Researcher: The target is a heavy-metal-associated domain-containing protein from the Terrabacteria group, and the binder is an antibody Fv.

Target sequence: MKKAIIENICCEGCAKDVKHVLENIYGVSSVSVSCEGGYALFDGFVSTEVIKSALADEGYRLVDIVKHRES

Starting design: VH: EVQLQQSGPGLVKPSQTLSLTCAISGDSVSSTDAIWNWIRQSPSRGLEWLGRTFYIRRWQNDYAVSVKSRITINPDTSKNQFSLQLNSVTPEDTAVYYCARRPRDYSSDPPVRALDVWGQGTMVTVSS VL: QAVVTQPASVSGSPGQSITISCTGTSSNIGNYNFVSWYQQHPGKAPKLIIYEVSKRPSGISYRFSGSKSGNTASLTISGLQAEDEANYYCSSIIFGASFGGGTKVTVL

Where is the site?

Modeller: It spans helical stretches from G13 to N24 and from E49 to E58, plus neighbouring loops. Numbering runs sequentially along each chain; binder residues are marked heavy or light, and all others are the target's. The structures and binding outcomes are all computer predictions, with nothing measured.

Researcher: The opening round combines light N33D, F34Y and I93S. Light N33 makes a backbone hydrogen bond with N24, light F34 rests against N24, and light I93 grazes D57. What happens?

Modeller: It ranks far worse than the start. The model cannot place the binder reliably, so there are no new contacts to read, and no single swap can be blamed.

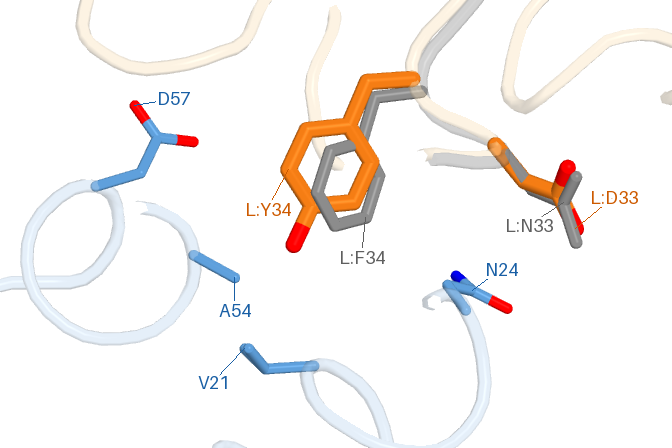
Light F34Y and N33D near target V21, N24, A54 and D57, with old side chains gray, new ones orange and target residues blue. Each close-up shows one of several predicted models, with close polar atoms joined by dashes; the text counts only contacts that most of the models share.

Researcher: What about light Y32H? The tyrosine lies against I25, V50 and A54 and hydrogen-bonds to the V50 backbone.

Modeller: A large predicted loss, with no dependable binding position. Histidine is shorter and more polar, so it probably cannot both cover that hydrophobic patch and reach the backbone.

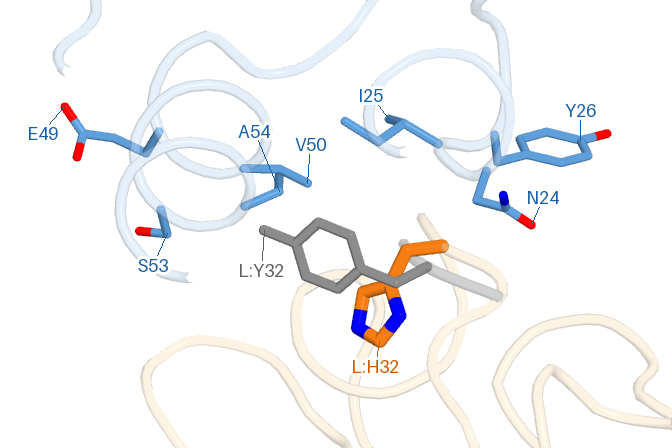
Light Y32H with target I25, V50, A54 and their neighbours.

Researcher: Heavy R104N replaces an arginine that forms salt bridges with D17 and E58 and a hydrogen bond with Y60.

Modeller: That is a much poorer predicted binder, and its placement is uncertain. Asparagine likely lacks the reach and positive charge this acidic spot calls for.

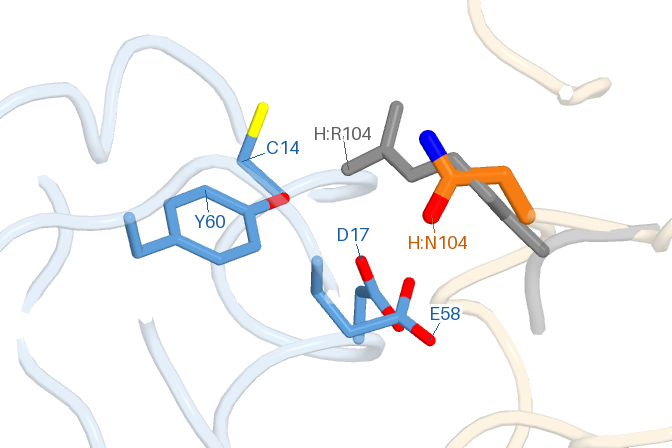
Heavy R104N, laid onto the earlier design's pose, with target C14, D17, E58 and Y60.

Researcher: Now take heavy R52K with light I93R. Heavy R52 engages D57 through a salt bridge and a backbone hydrogen bond, while light I93 only brushes it.

Modeller: The pair ranks better and becomes the current lead. The lysine keeps both links to D57, light R93 adds a salt bridge to E58, and heavy I56 settles against Y60, though heavy R113 loses its bridge to D57. Either swap could be responsible.

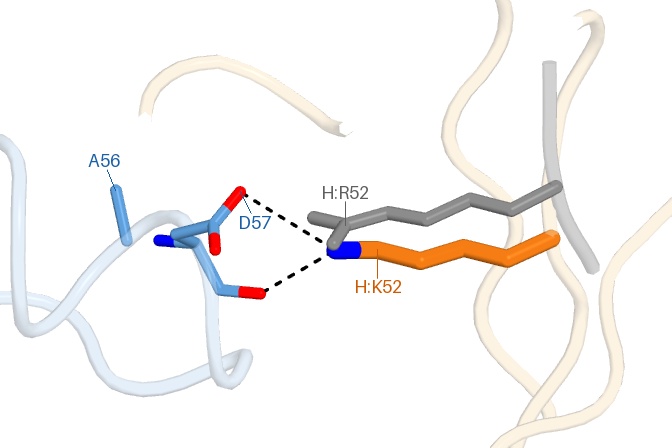
Heavy R52K beside target A56 and D57.

Researcher: On that lead, how do heavy K52R, R57P and Q60N fare? The lysine holds D57, the arginine leans on C10, and the glutamine skims N8 and G59.

Modeller: They give a predicted loss. Heavy P57 still meets C10, heavy N60 loses touch, and heavy R52 bonds to the A56 and D57 backbone without a salt bridge. That missing bridge may matter, but the swaps are not separated.

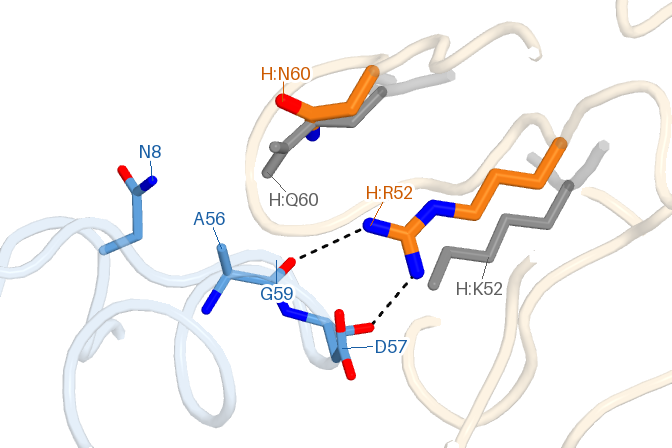
Heavy K52R and Q60N with target N8, A56, D57 and G59.

Researcher: And heavy Q60R alone, replacing that faint contact with N8 and G59?

Modeller: It ranks worse than the current lead. The arginine gains a hydrogen bond to N8, while heavy R104 stops pressing against D17. These contacts offer no clear explanation.

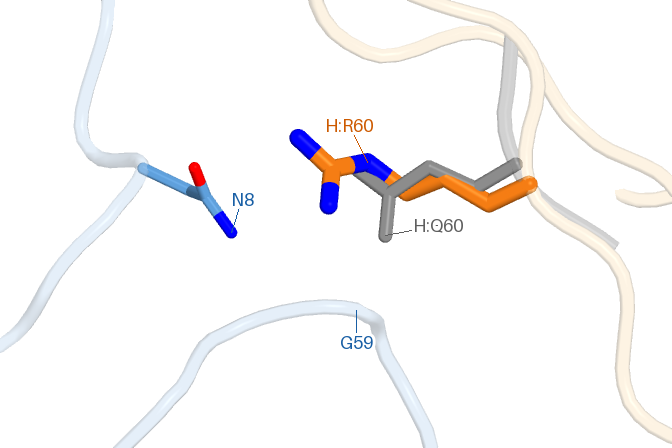
Heavy Q60R near target N8 and G59.

Researcher: Next are heavy K52Y, heavy I56A and light E52Q. The old residues pair with D57, rest on Y60 and hydrogen-bond to H20, respectively.

Modeller: The predicted loss is large, and no convincing complex emerges. Removing a positive charge beside D57 is a plausible cause, although the other swaps may contribute.

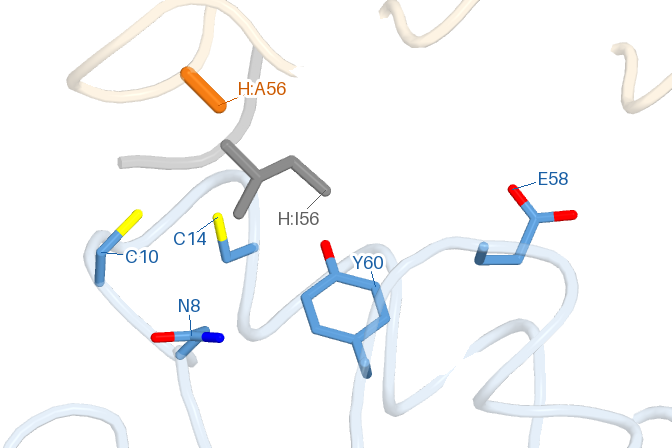
Heavy I56A with target N8, C10, C14, E58 and Y60.

Researcher: Consider heavy I56V, Q60R and D105G. The isoleucine sits against Y60, the glutamine grazes N8 and G59, and the aspartate has no lasting contact.

Modeller: This is a better predicted binder, and all three swaps carry forward. Each new residue touches the target only lightly, but heavy R104 gains a hydrogen bond to the E58 backbone. Since heavy Q60R alone is unfavourable, the benefit probably involves the others. Glycine may help by removing a negative charge near D17 or letting the loop adjust.

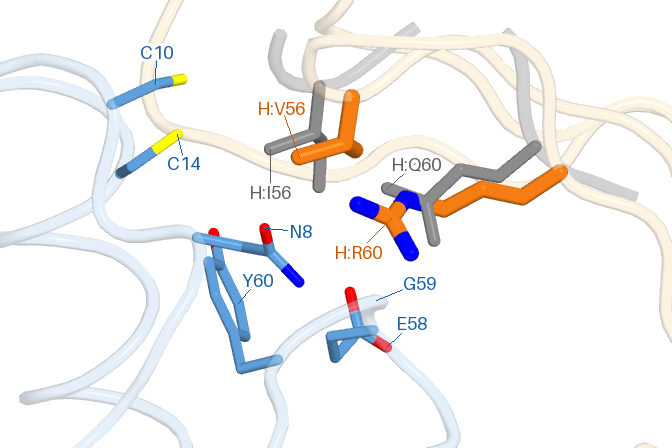
Heavy I56V and Q60R with target N8, E58, G59, Y60 and nearby cysteines.

Researcher: What does heavy G105S do, given that the glycine just brushes D17?

Modeller: It ranks worse. Serine lies more firmly against D17, so extra contact is not automatically useful. The loop may prefer glycine's backbone freedom or its lack of bulk.

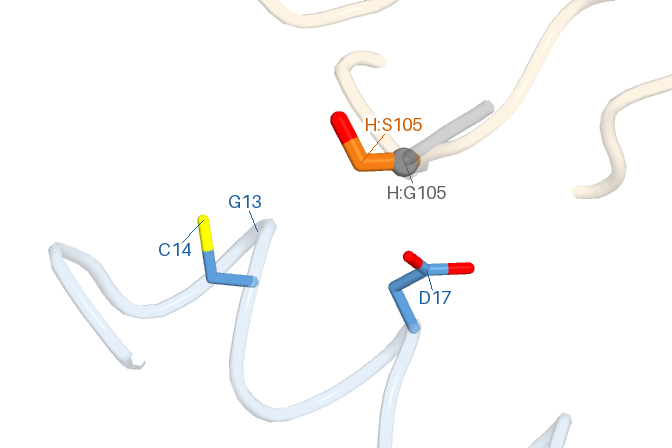
Heavy G105S beside target G13, C14 and D17.

Researcher: Light F95Y adds a hydroxyl to a ring resting on S53, at a position whose backbone bonds to D57.

Modeller: The ranking is essentially unchanged, so the current lead stays. Tyrosine keeps the ring contact and hydrogen-bonds to S53, though the D57 bond drops out. The new bond may simply replace one with water.

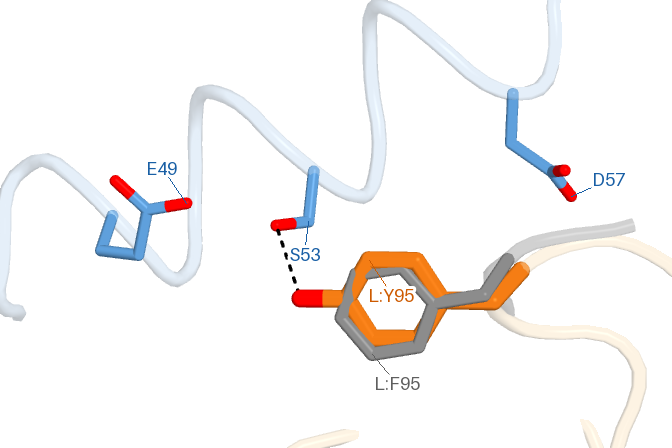
Light F95Y with target E49, S53 and D57.

Researcher: Suppose light F95Y, at that same S53 and D57 contact, comes with heavy A34S, where the alanine stays clear of the target.

Modeller: Again there is no real predicted gain or loss. Heavy S34 also stays clear, and light Y95 bonds to both S53 and D57. Even with both bonds, tyrosine shows no advantage.

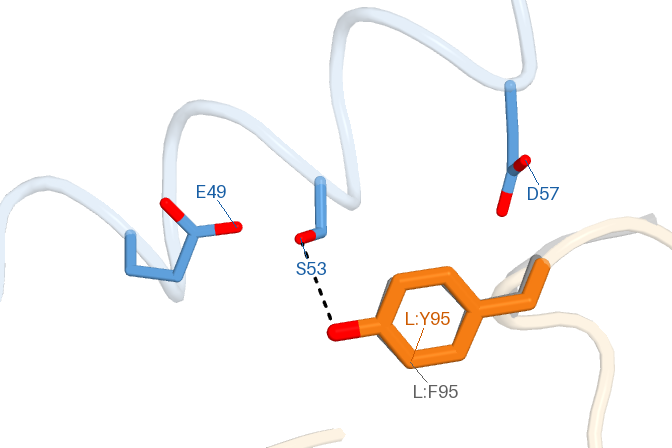
Light F95Y near target E49, S53 and D57.

Researcher: How about heavy R113N? In the current lead, that arginine forms a salt bridge with D17 and lies against H20.

Modeller: It ranks about level and is not kept. Asparagine only skims H20, and heavy R102 and R104 lose hydrogen bonds to the target backbone. New contacts from light F34 to V21 and light R93 to E58 may compensate.

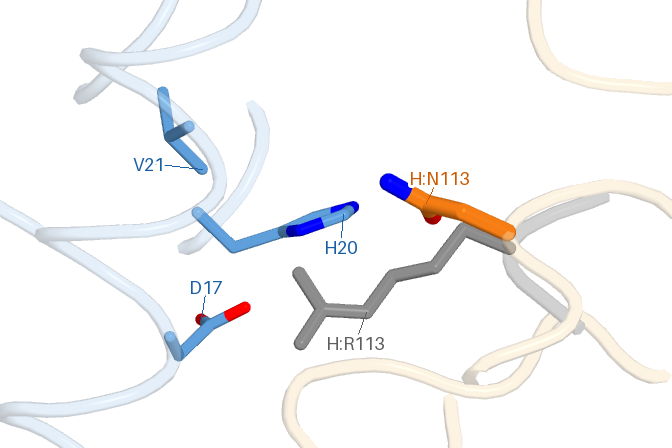
Heavy R113N with target D17, H20 and V21.

Researcher: Then come light N33D, E52K and I94L. The asparagine bonds to the N24 backbone, the glutamate bonds to H20, and the isoleucine rests on S53 and A54.

Modeller: The result is a far poorer predicted binder that the model cannot position with confidence. Light N33D features in both this collapse and the opening one, so added negative charge there is suspect, but it is never isolated.

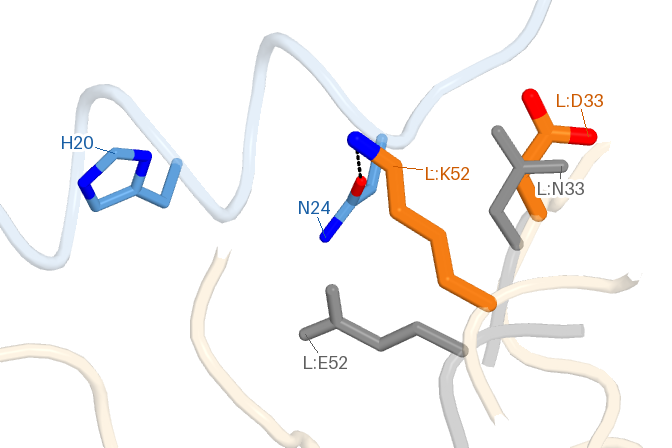
Light E52K and N33D beside target H20 and N24.

Researcher: Light R93I restores the original isoleucine in place of the arginine that bridges to E58.

Modeller: That brings a predicted gain and becomes the current lead. Isoleucine merely grazes D57, and heavy R104 loses its E58 salt bridge, but heavy R113 moves from D17 and H20 to pair with D57 and bond to the A54 backbone. Light R93 may have been crowding it with like charge. This also hints that heavy R52K drives the earlier paired gain, though the background differs.

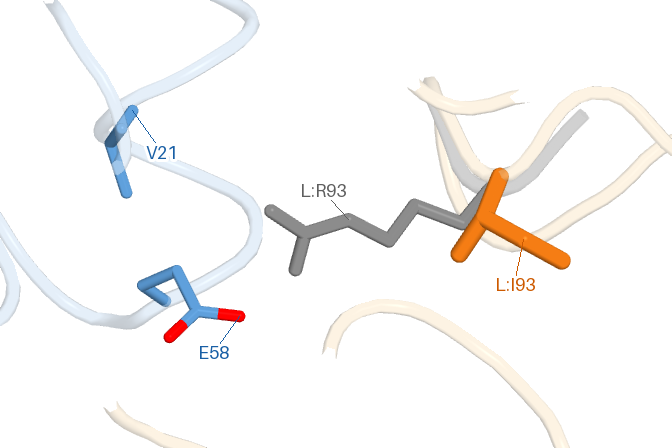
Light R93I with target V21 and E58.

Researcher: What of heavy Y106L? The tyrosine lies across K16, D17 and H20.

Modeller: It is an equally good predicted binder, near enough, and the lead stands. Leucine shifts to G13, C14 and D17, and heavy R104 regains its E58 salt bridge. An aromatic ring seems optional here.

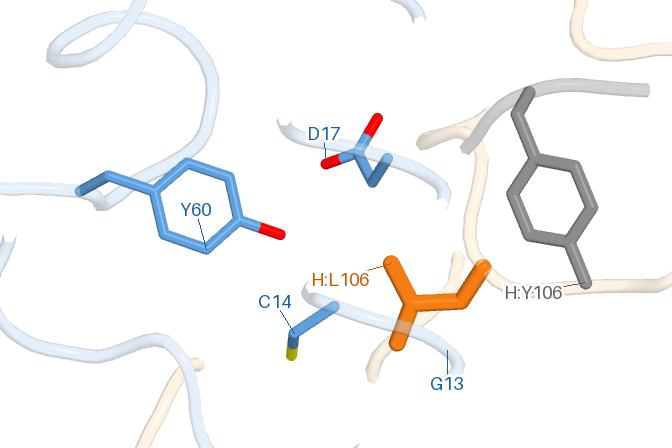
Heavy Y106L, with the old binder laid onto the new pose, near target G13, C14, D17 and Y60.

Researcher: And heavy Y106M, against the same K16, D17 and H20 surface?

Modeller: The ranking hardly moves. Methionine makes only glancing contact with G13, K16 and D17, and heavy R113 loses its A54 bond. The tyrosine's contacts therefore appear to contribute little that is unique.

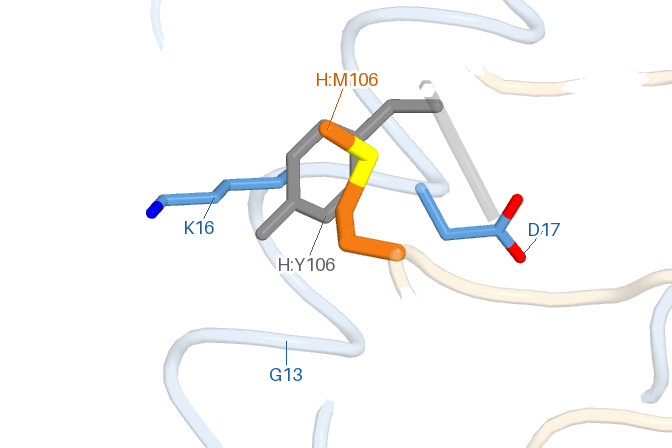
Heavy Y106M, with the old binder laid onto the new pose, near target G13, K16 and D17.

Researcher: Light E52N removes the glutamate that touches and hydrogen-bonds to H20.

Modeller: Predicted binding holds steady, and the swap is not adopted. Asparagine scarcely reaches H20, while small contacts rearrange elsewhere. That bond looks dispensable, so losing it is unlikely to explain the collapses involving light E52Q and E52K.

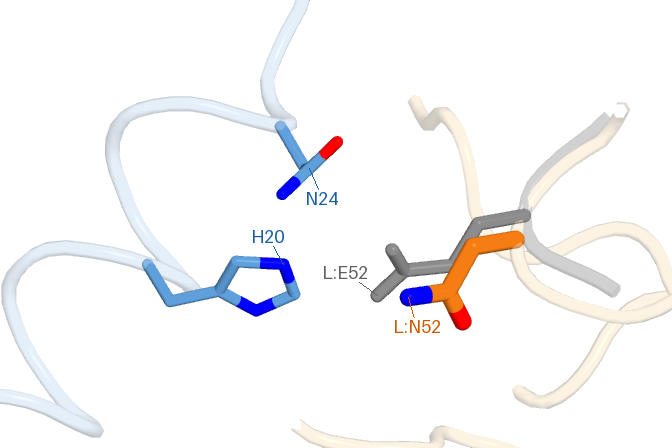
Light E52N with target H20 and N24.

Researcher: Take heavy Y106F with light N31S and Y32N. Heavy Y106 covers K16, D17 and H20; light N31 touches V50 and bonds to the Y26 backbone; light Y32 covers I25, V50 and A54 and bonds to the V50 backbone.

Modeller: Together they rank worse. Heavy F106 retains K16 and H20, and light S31 keeps its predecessor's contacts, but light N32 only brushes N24, I25 and Y26. Losing the light-chain tyrosine is the likeliest cause, in keeping with light Y32H, although this round does not isolate it.

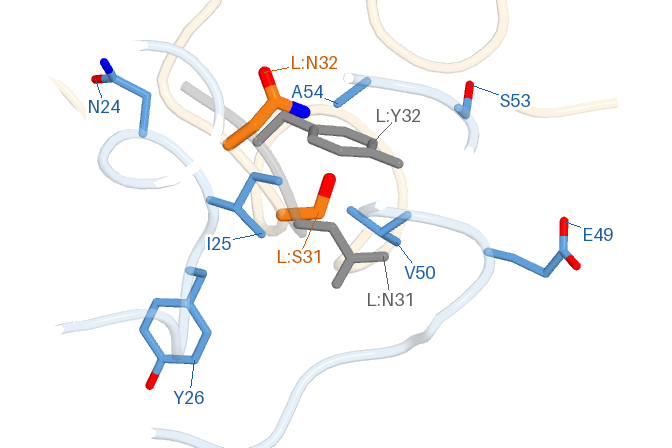
Light Y32N and N31S with target N24, I25, Y26, V50, A54 and their neighbours.

Researcher: Which design comes out best overall?

Modeller: The one carrying heavy R52K, I56V, Q60R and D105G, with the original light chain. It ranks far better than the start, and its interface is confidently predicted.

Final design: VH: EVQLQQSGPGLVKPSQTLSLTCAISGDSVSSTDAIWNWIRQSPSRGLEWLGKTFYVRRWRNDYAVSVKSRITINPDTSKNQFSLQLNSVTPEDTAVYYCARRPRGYSSDPPVRALDVWGQGTMVTVSS VL: QAVVTQPASVSGSPGQSITISCTGTSSNIGNYNFVSWYQQHPGKAPKLIIYEVSKRPSGISYRFSGSKSGNTASLTISGLQAEDEANYYCSSIIFGASFGGGTKVTVL

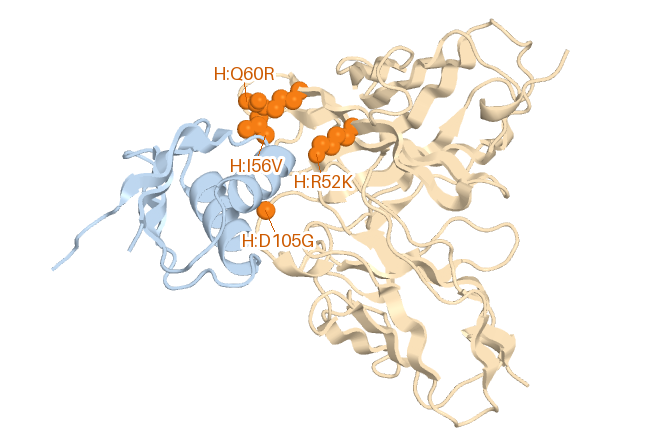
The whole final complex, with the target pale blue, the binder pale orange and side chains that differ from the start as orange spheres.

Researcher: So what does this target want from a binder?

Modeller: The predictions favor long, positively charged side chains around acidic D57 and E58. Heavy K52, R102, R104 and R113 supply them, with single-swap support strongest for heavy R104, which ends up bonding to Y60 and the E58 backbone. They also favor tyrosine at light 32, covering I25, V50 and A54, and glycine at heavy 105, whose backbone bonds to D17. Light N31 and N33 add backbone bonds to Y26 and N24, as light F95 and G96 do to D57.

Heavy 106 accepts leucine or methionine, light 95 tyrosine, and light 52 asparagine, while heavy 113 tolerates asparagine in an earlier lead. The predictions argue against smaller polar residues at light 32, asparagine at heavy 104, serine at heavy 105 and, less certainly, aspartate at light 33. They also caution against piling on positive charge: even beside E58, light 93 ranks better as isoleucine than as arginine.